Editing a nanobody against a Knr4/Smi1-like protein

The target is a Knr4/Smi1-like domain-containing protein from Desulfatibacillum.

Target sequence: MTLKSRRVQTVEKELGIELHPQYVKYLDQYGYYCSGYVEVFGYTEKFIGIDGYPCIIFTTKRLKDTYHLGPNHLLIAHTEDSDYVAVLDNDTGEVFETDINGERTLVASSFDEWFAMVRKRGYI

Starting nanobody, numbered sequentially along the chain: QVQLVESGGGLVQAGGSLRLSCAASGFTVSRAHTYWYRQAPGKEREWVAAIIRFLGLTEYADSVKGRFTISRDNAKNTVYLQMNSLKPEDTAVYYCYVLGEDEYWGQGTQVTVSA

This is the structural model for those sequences.
């Protein structure tokens, strides 16, 4: 049995969801990742008191209706084109892109695949 | 060697205005999220405003919404906090904070608002 970190506990409590294991691993290892044009939303203790970017709680709650997010979706990044966001489905582990019209395009079969891809190519 | 240098603080009467500057060197300020924090004597440091990397969307704490405006001048590599309708409770040391690949804090600038 693996105890959940304080980061994971806080995000799950605030969003009312159970996080996908690959995103849990991401939070535990990075909390928040930013390198060049690759920014992946997350949560660290440094975000206490910030009501805004790049906190995953903020992006997922504030923009839920704007991007038609389902109850188990995490808004994990803005794409380079700015009209689209990357969304993790916590149930399936899949990552899709969507816009304000709610049209979804699958871009990776897992969070780990997506995260490796964007880091290698240098943009989201 | 990154530096953040705040300036523009001082003494001002209630109802007055000040503009704080956060001049960045050693990195491009638009590539980071920039926040203003403040700390009054005997109180915890609190977040005031944010401007996000690249897109420049802004967010404000409820206590300053409508009175303070954060902005960024990329040519000068500087972030500003325009503070209007100042109140004695705005008295604090104001800190610039950036978050991106790394994080940095400025040294702070004192703002004192007299009745």
């Amino acid at each position: 049995m693996t105890l959940k970190s304080r980061r994971v506990q806080t995000v799950e409590k605030e969003l009312g969801i159970e996080l996908h294991p690959q995103y849990v691993k991401y939070l535990d290892q990075y909390g928040y990742y930013c390198s060049g044009y690759v920014e992946v939303f997350g949560y660290t203790e440094k975000f206490i008191g910030i009501d805004g970017y790049p906190c995953i709680i903020f992006t997922t709650k504030r923009l839920k209706d704007t991007y038609h997010l389902g109850p188990n979706h995490l808004l994990i990044a803005h794409t380079e084109d700015s009209d689209y966001v990357a969304v993790l489905d916590n149930d399936t582990g899949e990552v899709f892109e969507t816009d304000i019209n709610g049209e979804r395009t699958l871009v990776a079969s897992s969070f780990d695949e997506w995260f490796a891809m964007v880091r290698k190519r240098g943009y989201i | 060697q990154v530096q953040l240098v705040e300036s523009g603080g001082g003494l001002v009467q209630a109802g007055g205005s000040l503009r704080l500057s956060c001049a960045a060197s050693g990195f491009t300020v638009s590539r980071a999220h920039t926040y203003w924090y403040r700390q009054a004597p005997g109180k915890e440091r609190e977040w005031v405003a944010a401007i996000i990397r690249f897109l420049g969307l802004t967010e404000y704490a409820d206590s300053v919404k409508g009175r303070f405006t954060i902005s960024r001048d990329n040519a000068k590599n500087t972030v500003y906090l325009q503070m209007n309708s100042l109140k004695p409770e705005d008295t604090a040391v104001y800190y610039c904070y950036v978050l991106g690949e790394d994080e940095y804090w400025g040294q702070g600038t004192q703002v004192t608002v007299s009745a």

Every structure and outcome here is a prediction, with no laboratory measurement of binding behind it.

1. What does phenylalanine in place of Leu55 do in the binder's CDR2? The mutant is inferior by the score to the starting design, which remains the reference. Leucine only grazes target Ser82, whereas the ring rests against target Glu80, and binder Tyr37 gains contact with target Ile50. An acidic neighbor may offer a hydrophobic ring little, but the contacts alone do not explain the decline.

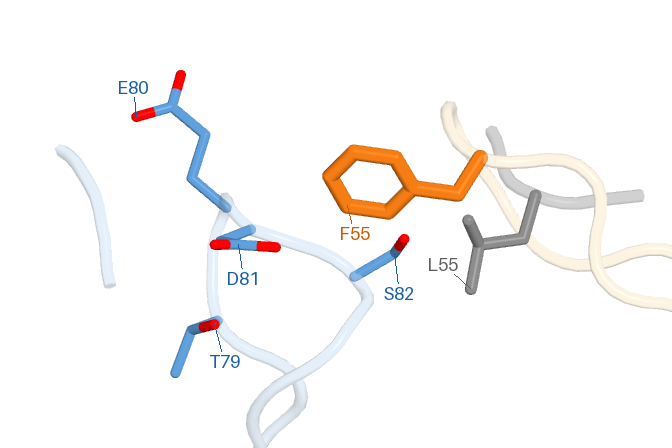
Phenylalanine (orange) in place of binder Leu55 (gray), with target residues, including Glu80 and Ser82, in blue. Only one of the repeated predictions is pictured each time, with dashes for its possible hydrogen bonds; the description keeps to bonds found in a majority of the models.

2. How does the binder take tryptophan in place of Phe54 in CDR2, together with serine in place of Glu101 in CDR3? The pair is predicted to be severely damaging. In the reference, Phe54 lies against target Tyr37, while Glu101 touches target Cys34 and Ser35 and hydrogen-bonds to the Gly36 backbone. The mutant cannot be placed reliably. The larger ring may not fit, or serine may fall short.

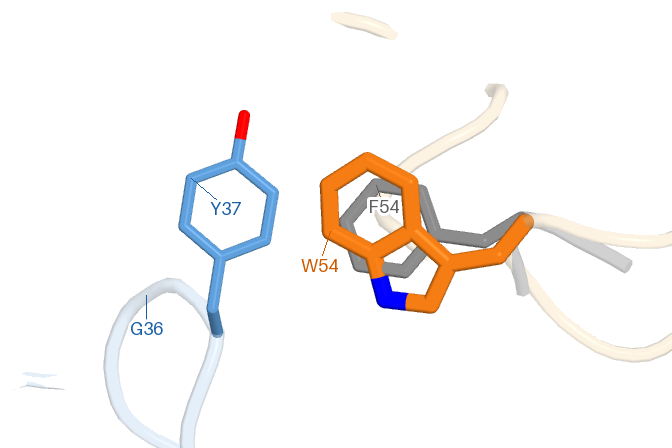
Tryptophan in place of binder Phe54, overlaid on the earlier pose, with target Gly36 and Tyr37.

3. What about tryptophan in place of Arg31, in CDR1? This edit is predicted to be advantageous, and the mutant becomes the reference. Arginine hardly reaches target Gly36 and Tyr37, but tryptophan settles against both. A broad, flat ring plausibly covers a glycine and an aromatic neighbor better than a flexible, charged chain does.

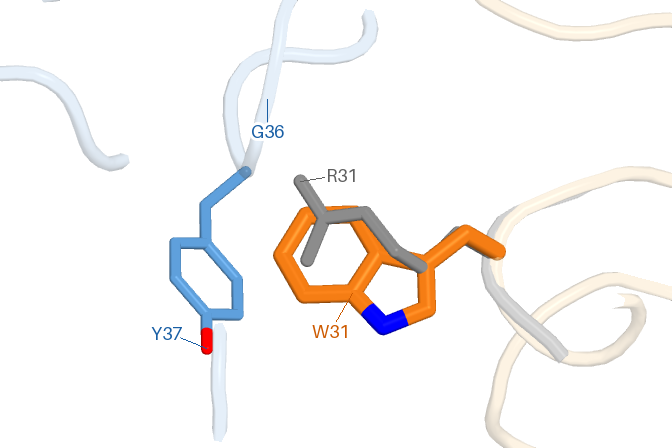
Tryptophan in place of binder Arg31, with target Gly36 and Tyr37.

4. How does valine in place of Gly100 fare in CDR3? By the score it is far inferior. Glycine just brushes target Tyr32 and Cys34, and with valine no dependable pose emerges. Light contact need not mean spare room: a branched side chain may crowd the target or strain the loop.

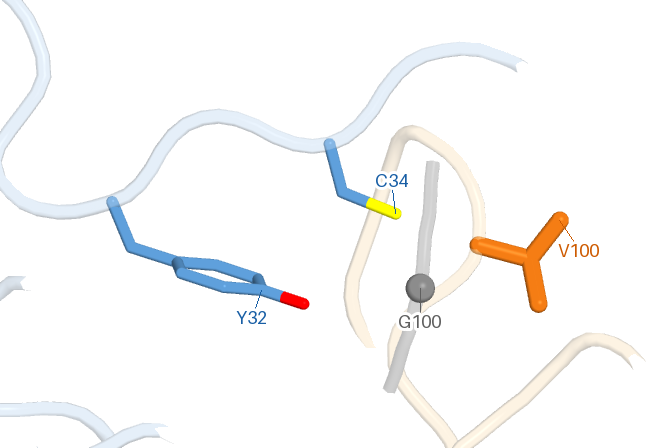
Valine in place of binder Gly100, overlaid on the earlier pose, with target Tyr32 and Cys34.

5. And methionine in place of Gly100? It too is predicted to be severely damaging, leaving the binder's placement uncertain. Methionine is flexible and unbranched, so branching alone cannot account for both results. Bulk beside target Tyr32 and Cys34 is a likelier common cause.

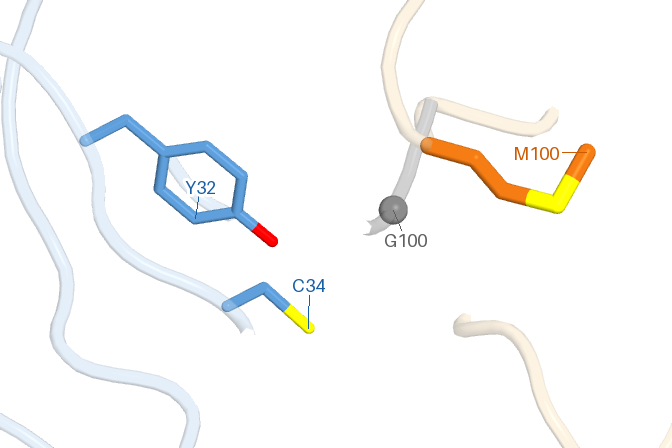
Methionine in place of binder Gly100, with target Tyr32 and Cys34.

6. What follows from threonine in place of Tyr35, in CDR1? The mutant is inferior by the score. Tyrosine leans on target Ile50 and hydrogen-bonds to the backbone of target Tyr53, while threonine, probably too short, holds no lasting contact. The binder shifts, and its Tyr37 and Trp47 find target Asp51 and Phe58 respectively. However, binder Arg53 loses its salt bridge to target Glu39, and binder Glu59 and Leu99 leave target Phe58 and Tyr32.

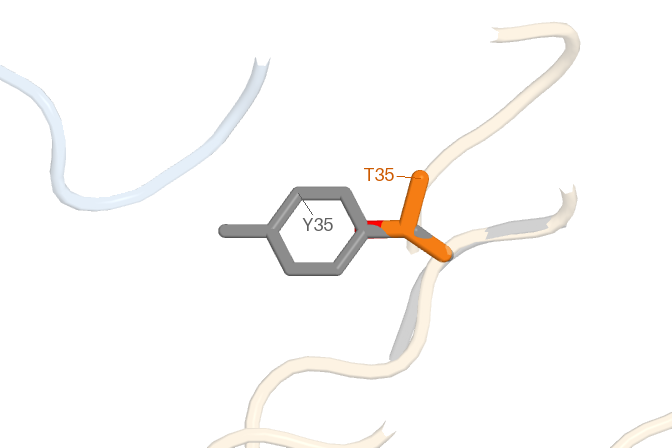
Threonine in place of binder Tyr35, with the earlier binder overlaid on the new pose and no target residue near enough to draw.

7. Suppose we put histidine in place of Trp31 and phenylalanine in place of Leu99, in CDR1 and CDR3? The combination is predicted to be highly damaging, and yields no trustworthy pose. Histidine offers less surface to target Gly36 and Tyr37. Phenylalanine may be too large for leucine's seat among target Tyr32, Phe47 and Pro54. Either edit could be responsible.

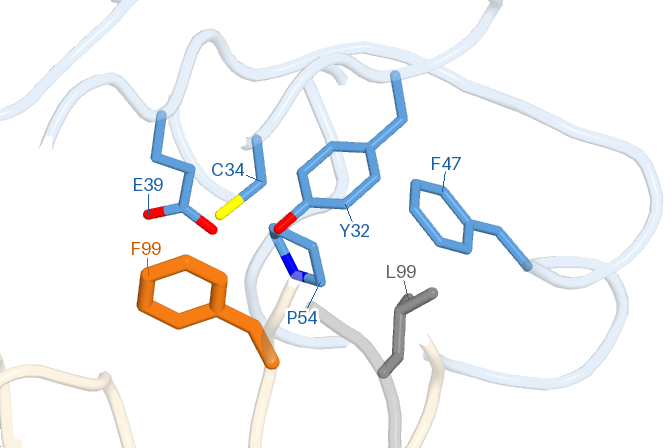
Phenylalanine in place of binder Leu99, with target residues including Tyr32, Phe47 and Pro54.

8. What comes of isoleucine in place of His33 in CDR1, with alanine in place of Ile52 in CDR2? The score rates this mutant far inferior. His33 hydrogen-bonds to target Glu39 and rests on Pro54, and Ile52 touches target Tyr53. The mutant has no convincing pose. Isoleucine's side chain cannot supply that hydrogen bond, a plausible cause, though neither edit is tested alone.

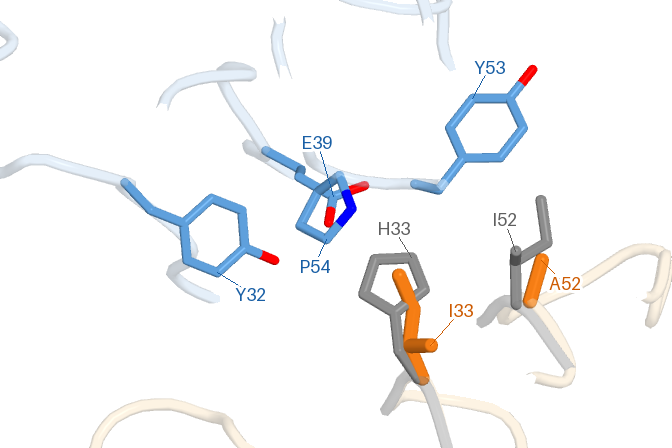
Isoleucine in place of binder His33 and alanine in place of Ile52, overlaid on the earlier pose, with target Glu39, Tyr53 and Pro54.

9. How does lysine in place of Arg53 behave in CDR2? Although it keeps the charge, it is predicted to be severely damaging. Arginine forms a salt bridge with target Glu39 and a hydrogen bond to the Gly36 backbone, whereas the lysine mutant cannot be positioned with confidence. Arginine's longer reach and several hydrogen-bond donors probably matter more than charge alone.

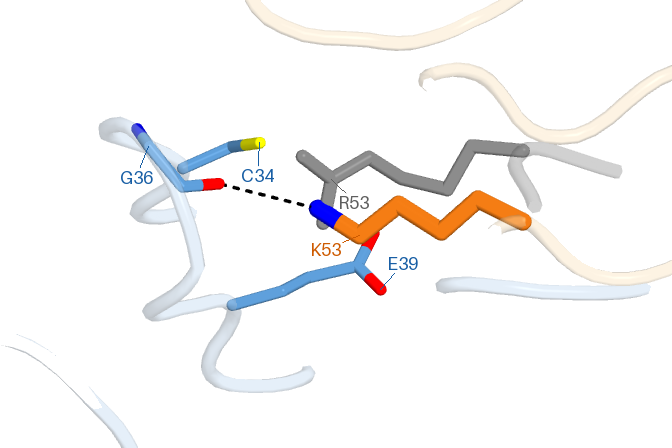
Lysine in place of binder Arg53, with target Cys34, Gly36 and Glu39.

10. What happens in CDR3 with tryptophan in place of Tyr97 and aspartate in place of Glu103? The mutant is far superior by the score and takes over as the reference. Tyrosine scarcely meets target Lys46, but tryptophan lies against it, and aspartate preserves glutamate's contact and salt bridge with that lysine. A wide ring for the hydrocarbon stem and an acid for the charged tip suit lysine well, though the credit belongs to the pair.

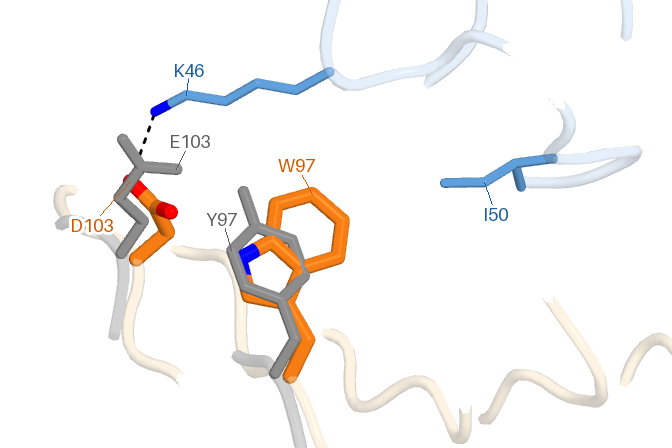
Tryptophan in place of binder Tyr97 and aspartate in place of Glu103, with target Lys46 and Ile50.

11. What does threonine in place of Tyr35 do in this new reference? Here it is predicted to be severely damaging. The contacts with target Ile50 and the Tyr53 backbone vanish again, and the pose moves. Binder His33 trades target Pro54 for Tyr53, and binder Tyr37 trades target Ile50 for Asp51. The edits around target Lys46 apparently cannot make up for the missing tyrosine.

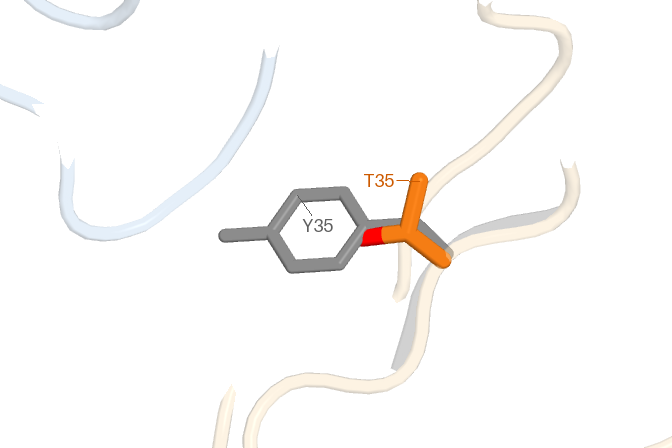
Threonine in place of binder Tyr35, with the reference overlaid on the new pose and no target residue within drawing range.

12. Where do proline in place of Trp97 and lysine in place of Gly100 leave us? With a mutant far inferior by the score, and no reliable pose. Proline removes the aromatic surface from target Lys46 and may distort the binder's backbone. Lysine brings bulk beside target Tyr32 and Cys34, as valine and methionine do. Either might suffice.

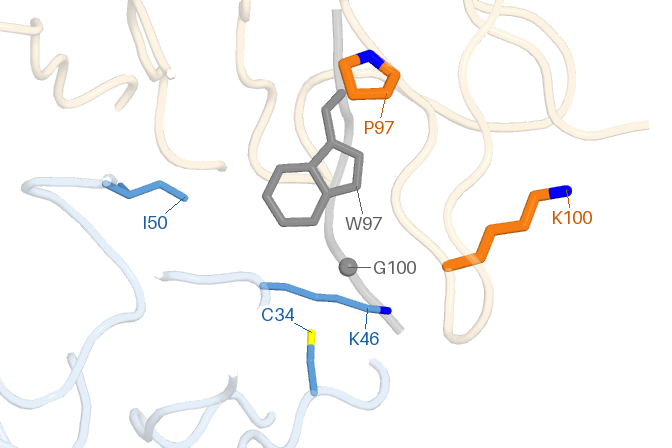
Proline in place of binder Trp97 and lysine in place of Gly100, overlaid on the earlier pose, with target Cys34, Lys46 and Ile50.

13. What of alanine in place of Gly100? It is predicted to be tolerated, scoring about level with the reference, and is not carried forward. Like glycine, it only skims target Tyr32 and Cys34, though binder Glu101 loses its packing against target Ser35. There seems to be room for a methyl group and little more.

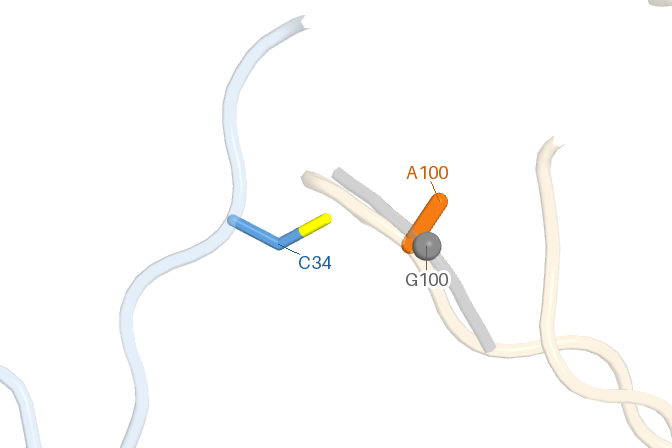
Alanine in place of binder Gly100, with target Cys34.

14. How does aspartate in place of Tyr35 compare? By the score, it is far inferior. Aspartate makes only glancing contact with target Gly52 and Tyr53. The pose shifts, and despite new contacts elsewhere, binder Trp47 leaves target Gly49 and Ile50, and binder Glu59 loses its salt bridge to target Arg62. Like threonine, aspartate presumably lacks the length and ring to span this site.

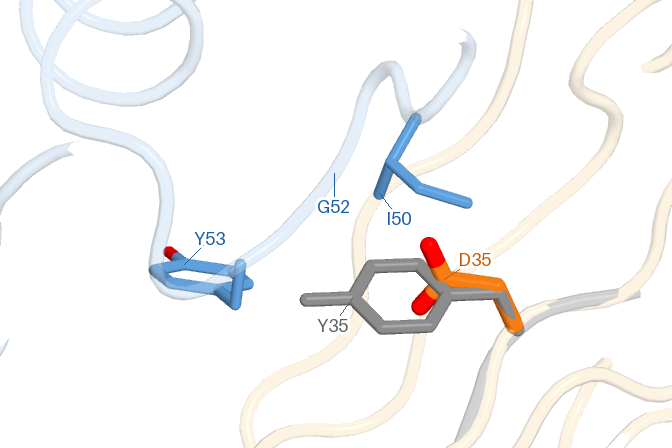
Aspartate in place of binder Tyr35, with the earlier binder overlaid on the new pose, beside target Ile50, Gly52 and Tyr53.

15. What is the effect of isoleucine in place of Leu99? It is predicted to be highly damaging. Both isomers touch target Tyr32, Phe47 and Pro54, so those contacts do not explain the result. Elsewhere some contacts form, while binder Trp47 loses target Gly49 and Ile50, and binder Glu59 loses target Phe58. Branching nearer the backbone may subtly change how the binder sits.

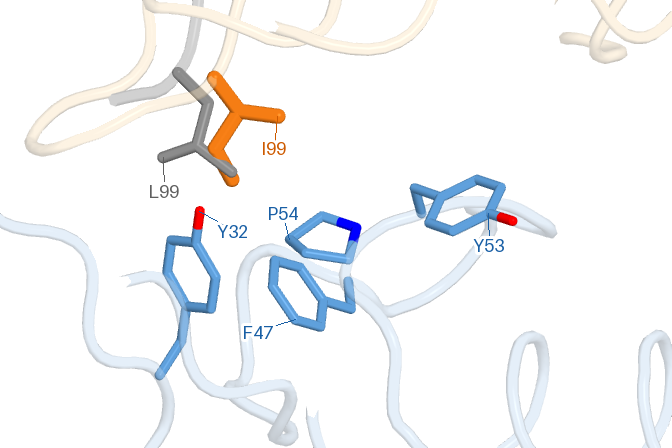
Isoleucine in place of binder Leu99, with target Tyr32, Phe47, Tyr53 and Pro54.

16. What does serine in place of Ile52 bring? The mutant is superior by the score and becomes the reference. Serine still touches target Tyr53, and binder Leu57 now meets that ring too. The smaller side chain may let CDR2 close around the tyrosine.

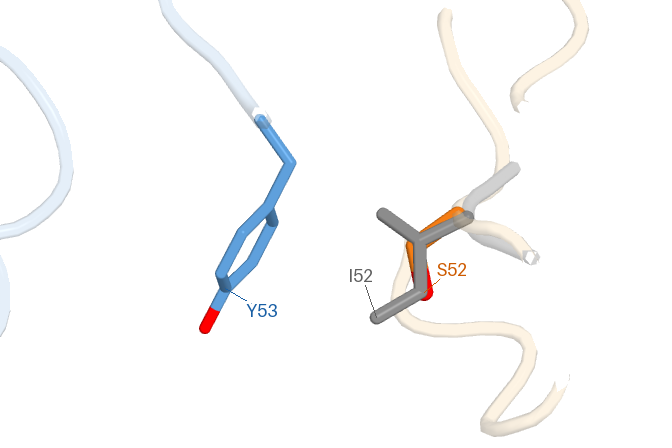
Serine in place of binder Ile52, with target Tyr53.

The best design overall carries Trp31, Ser52, Trp97 and Asp103. It is far superior to the start by the score, and its interface is predicted with confidence.

Final sequence: QVQLVESGGGLVQAGGSLRLSCAASGFTVSWAHTYWYRQAPGKEREWVAAISRFLGLTEYADSVKGRFTISRDNAKNTVYLQMNSLKPEDTAVYYCWVLGEDDYWGQGTQVTVSA

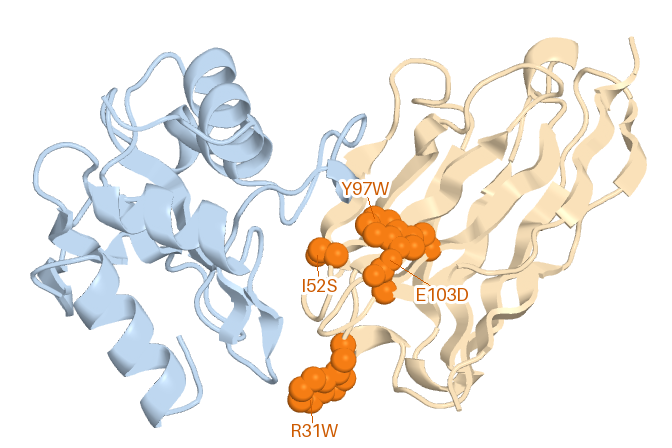
The final complex, with the target in pale blue, the binder in pale orange and the side chains that differ from the start as orange spheres.

So what does this target want from a binder? The predictions favor tryptophan at binder position 31, covering target Gly36 and Tyr37, and the pairing of Trp97 and Asp103 around target Lys46. They favor tyrosine at 35, bridging target Ile50 and the Tyr53 backbone, and leucine at 99, among target Tyr32, Phe47 and Pro54. Binder position 53 prefers arginine, which in the final model keeps its hydrogen bond to the target Gly36 backbone, though not its salt bridge. Small residues suit two binder positions: serine at 52, beside target Tyr53, and glycine or alanine at 100.

Binder His33 against target Glu39, Phe54 against target Tyr37 and Glu101 against target Ser35 seem worth keeping, although each is changed only as part of a pair. The predictions argue against bulk at binder position 100, short side chains at 35 and phenylalanine at 55, and against assuming that lysine can stand in for Arg53 or isoleucine for Leu99.